# Nanobody substitutions against a bacterial phage-related protein

The target was a phage-related protein from bacteria.

Target sequence: MDKKRNLIFYKNHFSEFFDKLPVKVQNKMDQVLYMVMILERIPIKFFKHITGTDGLYEIRVEFSSDIYRIFCCFDDGNLIVLFNGFQKKSQKTPRKEIEKALSLKADYFNDKQNPF

Starting nanobody (VHH), numbered sequentially along the chain: EVQLVESGGGLVQPGGSLRLSCAASGFNLRFYFMYWVRQAPGKGLEWVSEISAYGGDTKYPQSVRGRFTISRDNAKNTLYLQMNSLRPEDTAVYYCAKADGGLPVPPDDLNFDVRGQGTLVTVSS

Backbone model:
């Protein structure tokens, strides 16, 4: 199968979240991340723009009744850069998680410009 | 706690093949840029392969391109280097290495977060 996108994980933010999840959730999350890599068009069930932001997206994962979100953005070369993830425990996405993701996005692009 | 352990080195004839393994512990290797580097006797470190997170893009210097293949098995938390058409100049201690964070290590400044102890590959008739 042809890969459509590459994933990059900015620092340890996502890995620290991922490693604390139950194995069955980790497996589901891996499946969704794989679909993000290979699907020509990613269904909105799995991937959505965060309205009101400059290019922030969420990867959407459900396992049983538990809901997880992973914030990310696009970069050149068909890259998707993943930042923070969290378990959604209410109907609204916590504003602090969006603000954290926007800060990480800014840090990522700044690090690219200043690699030393 | 974070460890990389290389294996699979040995003596092989020119033109032969060898597969190196790197077992990772203490971290999930799928999320990091991972590398194979080598050090020939009396030489500095030479970069020989890179793989991006989640089995993404691979890169090789011209000296090994078409002969070496980096890969990973996320379920086993293991990195591999398949080496084909081996030459005497491939003789070296081979190390796997982990980049820190989400950026690749520059090829002219091989400064890794973690590196293993190495496995010796000798290519000789």
């Amino acid at each position: 199968m042809d890969k459509k996108r590459n994933l990059i994980f900015y620092k340890n933010h996502f890995s620290e979240f991922f490693d604390k999840l139950p194995v069955k959730v980790q497996n589901k999350m891996d499946q969704v991340l794989y679909m993000v890599m290979i699907l020509e068009r990613i269904p909105i069930k799995f991937f959505k723009h965060i309205t009101g932001t400059d290019g922030l997206y969420e990867i959407r994962v459900e396992f049983s009744s538990d809901i997880y979100r992973i914030f990310c953005c696009f970069d050149d070369g068909n890259l998707i850069v993943l930042f923070n993830g969290f378990q959604k425990k209410s109907q609204k996405t916590p504003r602090k998680e969006i603000e954290k993701a926007l800060s990480l996005k800014a840090d990522y692009f700044n690090d690219k410009q200043n690699p030393f | 706690e974070v460890q990389l352990v290389e294996s699979g080195g040995g003596l092989v004839q020119p033109g032969g093949s060898l597969r190196l393994s790197c077992a990772a512990s203490g971290f999930n290797l799928r999320f990091y840029f991972m590398y194979w580097v080598r050090q020939a006797p009396g030489k500095g470190l030479e970069w020989v392969s890179e793989i991006s997170a989640y089995g993404g893009d691979t890169k090789y210097p011209q000296s090994v391109r078409g002969r070496f293949t980096i890969s990973r098995d996320n379920a086993k938390n293991t990195l591999y280097l398949q080496m084909n058409s081996l030459r005497p100049e491939d003789t070296a201690v081979y190390y796997c290495a982990k980049a820190d964070g989400g950026l690749p290590v520059p090829p002219d400044d091989l400064n890794f977060d973690v590196r293993g102890q190495g496995t010796l590959v000798t290519v000789s008739s």

All structures and outcomes are in silico predictions rather than measurements, with binding judged by how a model rated each interface.

## Round 1: R30F and L103R

The binder substitutions R30F in CDR1 and L103R in CDR3 together ranked worse than the starting design, which remained the incumbent. Binder R30 had rested against target F18 and formed a salt bridge with target D30, while binder L103 had lain against target D111.

The model could not place the variant reliably, so its contacts were unknown. Phenylalanine cannot form the salt bridge, and arginine brings a charge where leucine had none. Either change could have been responsible.

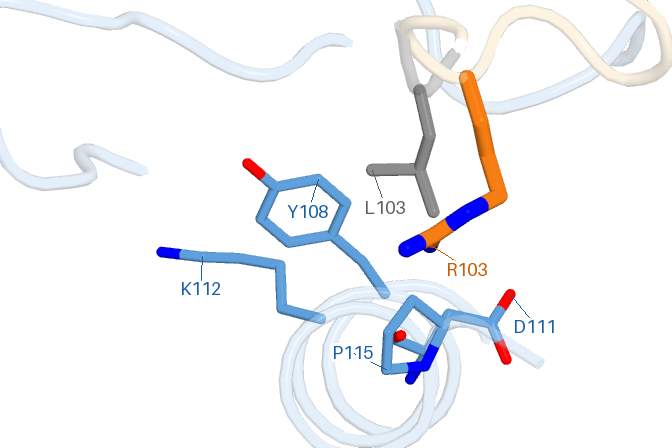
Binder L103R, laid onto the earlier design's pose, with the old side chain in gray, the new one in orange and target Y108, D111, K112 and P115 in blue. Only one of the repeated predictions is pictured each time, with dashes for its possible hydrogen bonds; the discussion ignores those that don't recur across predictions.

## Round 2: A53P

With A53P in CDR2, the binder outperformed the starting design in silico and became the incumbent. Alanine had contacted target F9, whereas proline reached both I8 and F9 on the same target strand. The neighboring binder Y54 also gained contact with target Y34.

Proline adds a compact nonpolar ring and restricts the backbone. It may have fitted this hydrophobic patch more fully while steadying the loop.

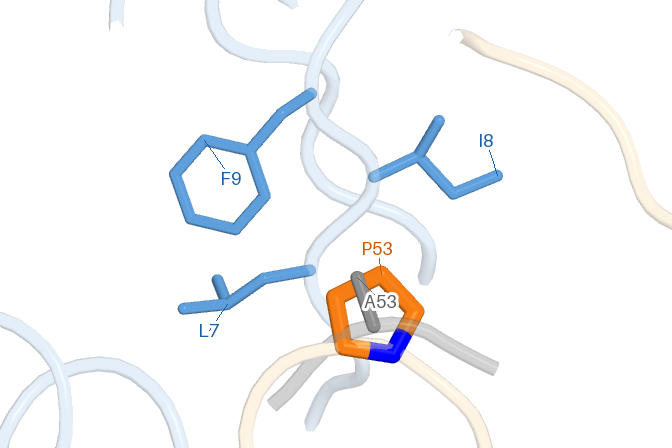
Binder A53P beside target L7, I8 and F9.

## Round 3: N28E

N28E in CDR1 made the design less likely to bind, by the model, and was not kept. Binder N28 had formed a hydrogen bond with target D19. Glutamate instead put a negative charge close to that aspartate, so the decline probably reflected the exchange of a favorable polar contact for repulsion.

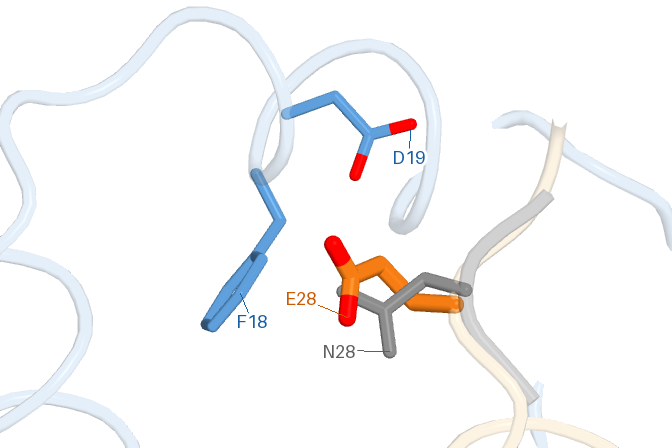
Binder N28E with target F18 and D19.

## Round 4: Y54V

The CDR2 substitution Y54V underperformed the incumbent in silico and was dropped. Binder Y54 had spread across target F9, D30, L33, Y34 and M37, with a hydrogen bond to D30. Valine retained only target F9 and M37, and the hydrogen bond between binder N28 and target D19 also disappeared. A short aliphatic side chain apparently could not replace the reach and polar tip of tyrosine.

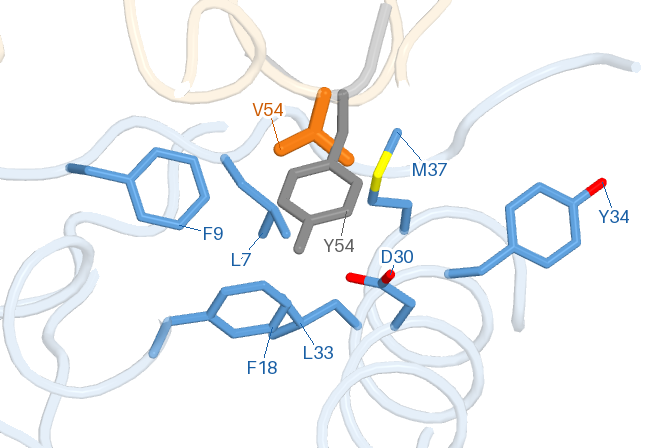
Binder Y54V among target residues including F9, D30, L33, Y34 and M37.

## Round 5: G101H

G101H in CDR3 left the ranking essentially unchanged, and the incumbent kept its glycine. Binder G101 had only grazed target F9 and K11, while histidine formed a main-chain hydrogen bond with the backbone of K11. Binder L103 gained contact with target Y108, but binder G102 lost its backbone pairing with target F9. These gains and losses may have roughly cancelled.

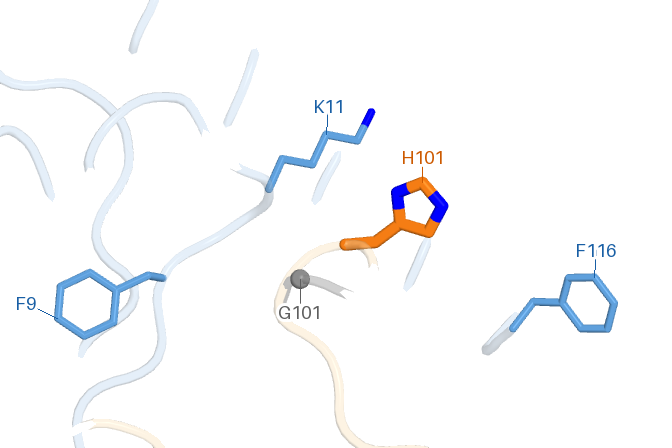
Binder G101H near target F9, K11 and F116.

## Round 6: Y32H and Y54L

A variant combining Y32H in CDR1 with Y54L in CDR2 ranked worse, and neither substitution was retained. Binder Y32 had hydrogen-bonded to target N12 and S15, whereas histidine scarcely reached N12. Leucine at binder position 54 met target L7, F9 and M37 but gave up the contacts with D30, L33 and Y34, including the hydrogen bond.

Elsewhere, binder L103 picked up target Y108, and binder G102 lost its backbone bond to target F9. The missing tyrosine hydrogen bonds were a plausible cause, although the cost could not be assigned to either position.

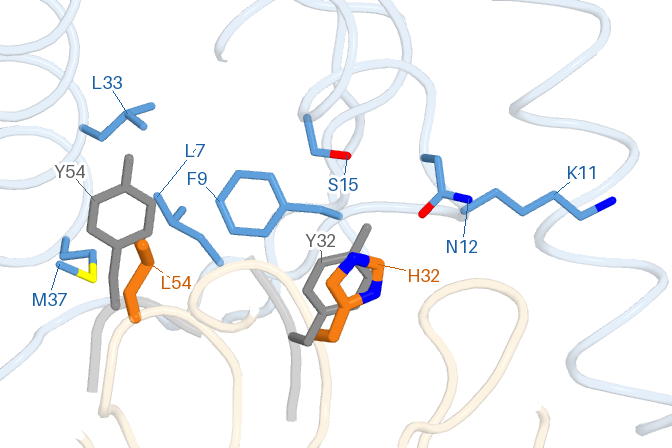
Binder Y54L and Y32H with target L7, F9, N12, S15, L33 and M37.

## Round 7: G56D and G101W

Introducing G56D in CDR2 and G101W in CDR3 made binding far less likely, by the model, and the incumbent stood. The backbone of binder G56 had hydrogen-bonded to target K3, and binder G101 had been in marginal contact with target F9 and K11.

No dependable structure of the complex emerged. Glycine allows close approaches and unusual backbone angles, so crowding or loop strain at either site was possible, but no contacts were available to confirm this.

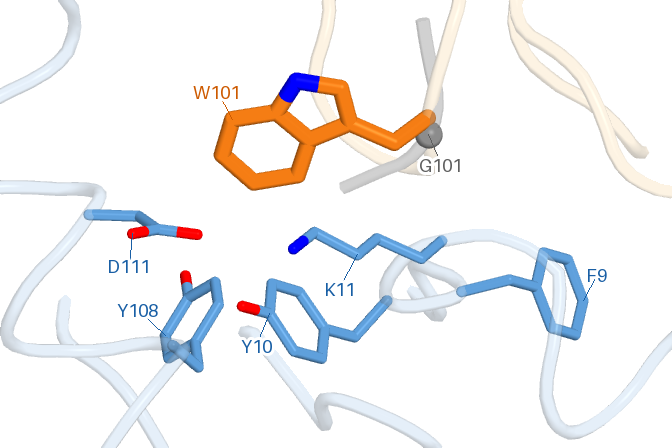
Binder G101W with target F9, Y10, K11, Y108 and D111.

## Round 8: P53I

P53I in CDR2 ranked far worse than the incumbent and was discarded. Binder P53 had sat against target I8 and F9, and with isoleucine the binding geometry became uncertain. Since alanine and proline had both been accommodated, hydrophobicity alone seemed insufficient. The larger, β-branched side chain may have exceeded the available space or altered the turn.

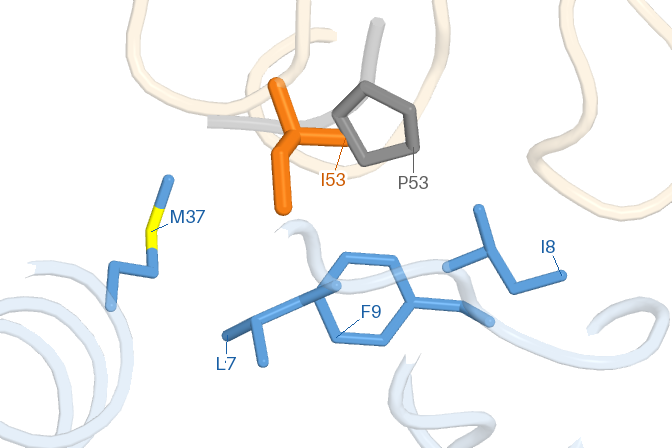
Binder P53I beside target L7, I8, F9 and M37.

## Round 9: F31Y

The CDR1 substitution F31Y underperformed by a wide margin in silico, so phenylalanine stayed. Binder F31 had nestled among target F9, F14, S15 and F18, a largely aromatic site. The variant could not be positioned with confidence. Tyrosine differs only by a hydroxyl, which suggested that the site lacked either room or a hydrogen-bond partner for that group.

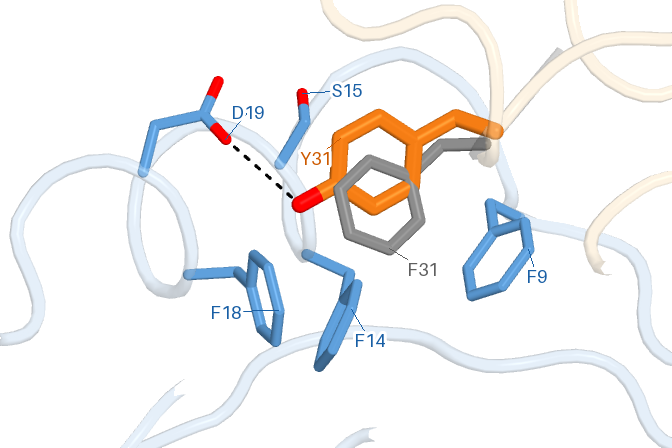
Binder F31Y among target F9, F14, S15, F18 and D19.

## Round 10: P53Q and G56T

Together, the CDR2 substitutions P53Q and G56T ranked far worse, leaving the incumbent in place. Binder P53 had covered target I8 and F9, and the backbone of binder G56 had bonded to target K3. The model found no reliable arrangement for the variant.

The result was consistent with a size limit at position 53, as in round 8, or with a need for glycine at position 56, also replaced in round 7. The paired change could not distinguish these explanations.

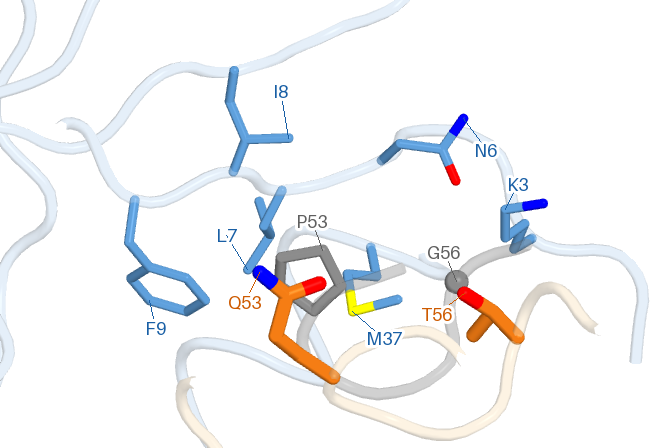
Binder P53Q and G56T with target K3, N6, L7, I8, F9 and M37.

## Round 11: Y54G and D109S

The design carrying Y54G in CDR2 and D109S in CDR3 was much less likely to bind, by the model, and was set aside. Binder Y54 had bridged target F9 and the helical residues D30, L33, Y34 and M37, whereas binder D109 had merely brushed target F116.

The variant's placement was too uncertain to yield contacts. Removal of the tyrosine side chain was the likelier cause, given round 4, but D109S was not tested alone.

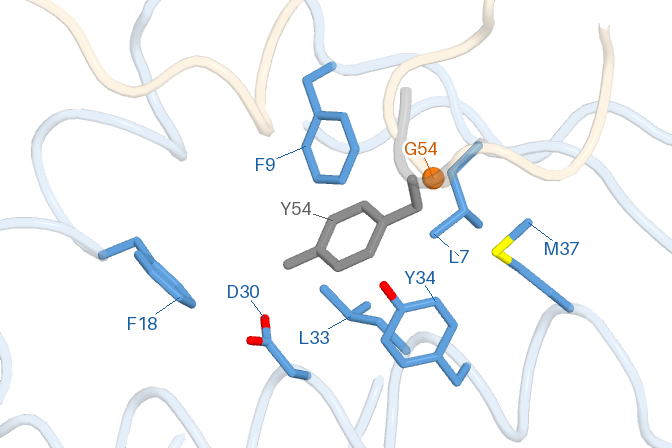
Binder Y54G, laid onto the earlier design's pose, with target F9, D30, L33, Y34 and M37.

## Round 12: F33E

F33E in CDR1 performed on a par with the incumbent in silico and was not adopted. Binder F33 had leaned on target I8, which glutamate touched only lightly. Binder G101 gained a backbone bond with target K11 and binder L103 settled against target D111, while binder Y54 lost target Y34. Tolerance of so large a chemical change suggested that the ring contributed little, or that the adjustments elsewhere compensated.

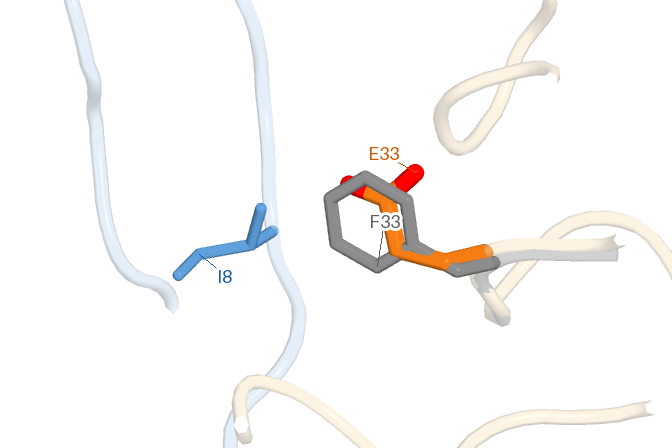
Binder F33E next to target I8.

## Round 13: R30K and L103F

Pairing R30K in CDR1 with L103F in CDR3 gave a design that ranked better, and both joined A53P in the incumbent. Binder K30 preserved arginine's contact with target F18 and its salt bridge with target D30. Binder L103 had only skimmed target Y108 and D111, but phenylalanine engaged Y10, Y108, D111 and K112. Binder G101 also gained a backbone hydrogen bond with target K11.

The aromatic ring's broader coverage was the more evident explanation, although neither substitution was isolated. Unlike the pair in round 1, this one kept position 30 cationic and position 103 hydrophobic.

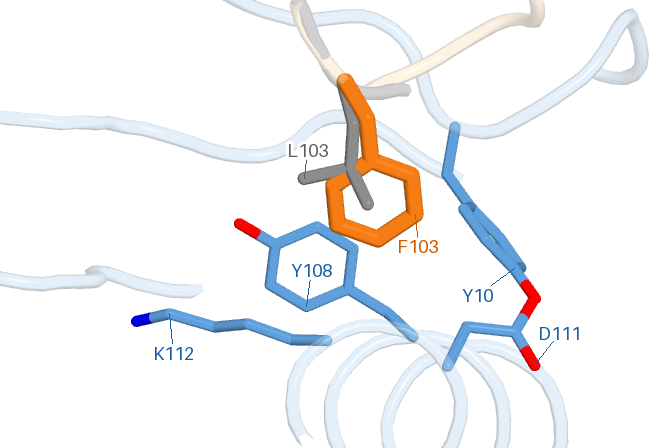
Binder L103F with target Y10, Y108, D111 and K112.

## Round 14: G55S

By the model, G55S in CDR2 made the design more likely to bind, and it was carried forward. Binder G55 had made no consistent contact with the target, whereas serine lay against target K3. Binder Y54 gained target L7, and binder D100 formed a salt bridge with target K11. Hydrogen bonds from binder G56 to target K3 and from binder D57 to target N6 were lost.

A small polar side chain plausibly suited the lysine's surroundings, though the benefit may also have come from the wider rearrangement.

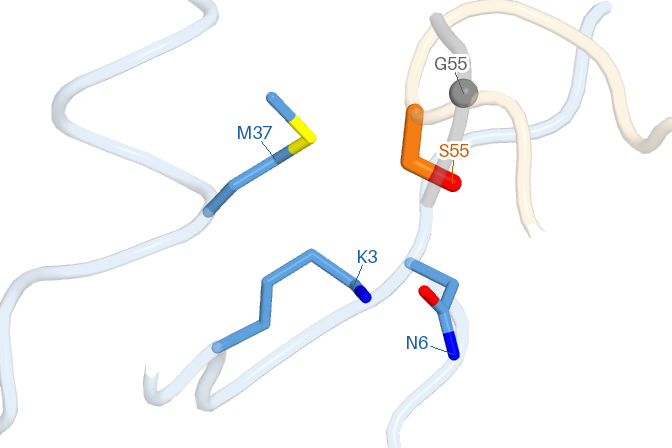
Binder G55S near target K3, N6 and M37.

## Round 15: D100T

The CDR3 substitution D100T ranked about level with the incumbent, which was retained. The salt bridge from binder D100 to target K11 gave way to a glancing contact from threonine. The contacts did not explain why this loss carried no evident cost, although salt bridges exposed to water often contribute little net stability.

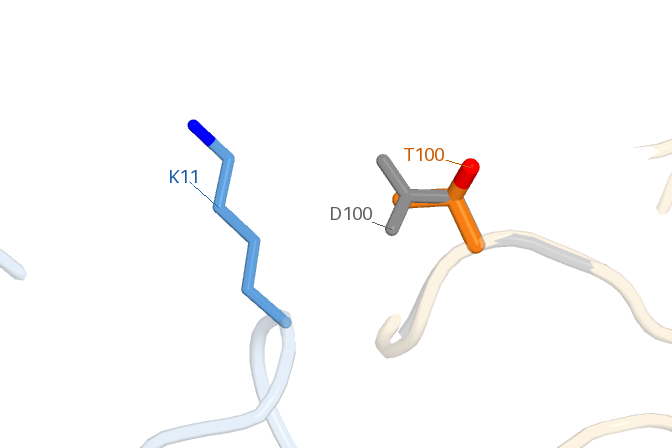
Binder D100T beside target K11.

## Round 16: G102V and F103D

The adjacent CDR3 substitutions G102V and F103D strongly underperformed in silico and were rejected. Binder G102 had paired with the backbone of target F9, while valine instead pressed against target I8, Y10 and Y108. Aspartate at binder position 103 held no stable contact, giving up the ring's coverage of target Y10, Y108, D111 and K112.

Binder F33 also lost target I8, and binder D100 and G101 lost their respective salt bridge and backbone bond to target K11. Valine may have displaced the loop, and aspartate may have been repelled by target D111, but their effects could not be separated.

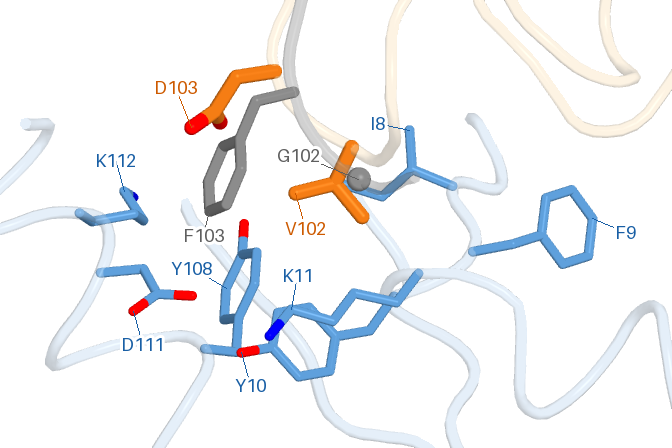
Binder G102V and F103D with target I8, F9, Y10, K11, Y108, D111 and K112.

## Final design

The best design was the incumbent from round 14, carrying R30K, A53P, G55S and L103F. It ranked far better than the starting nanobody, and its interface was predicted with confidence.

Final sequence: EVQLVESGGGLVQPGGSLRLSCAASGFNLKFYFMYWVRQAPGKGLEWVSEISPYSGDTKYPQSVRGRFTISRDNAKNTLYLQMNSLRPEDTAVYYCAKADGGFPVPPDDLNFDVRGQGTLVTVSS

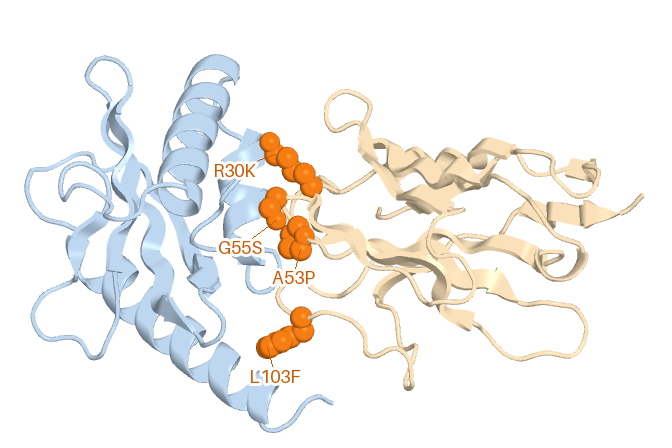
The whole final complex, with the target in pale blue, the binder in pale orange and the side chains that differ from the start as orange spheres.

## What the predictions favored

The predictions favored a hydrophobic core around target F9, built from phenylalanine at binder position 31, a compact proline at 53 and a tyrosine at 54 that also hydrogen-bonded to target D30. The preferred design added a small serine at 55 against target K3 and an aromatic ring at 103 against target Y10 and Y108, although that ring was tested only alongside R30K.

Around this core, the favored binder had a neutral amide at 28 facing target D19, a long cationic side chain at 30 facing target F18 and D30, and a tyrosine at 32 reaching target N12 and S15. Binder glycines 101 and 102 paired with the target backbone at K11 and F9. The binder tolerated F33E, D100T and G101H without benefit.

The single substitutions argued against an acid at binder position 28, an added hydroxyl at 31, a bulky branched residue at 53 and a short side chain at 54. Evidence from paired substitutions was less specific, but it cautioned against removing the charge at 30, shortening the tyrosine at 32, placing a charge at 103 or tryptophan at 101, and replacing the glycines at 56 and 102.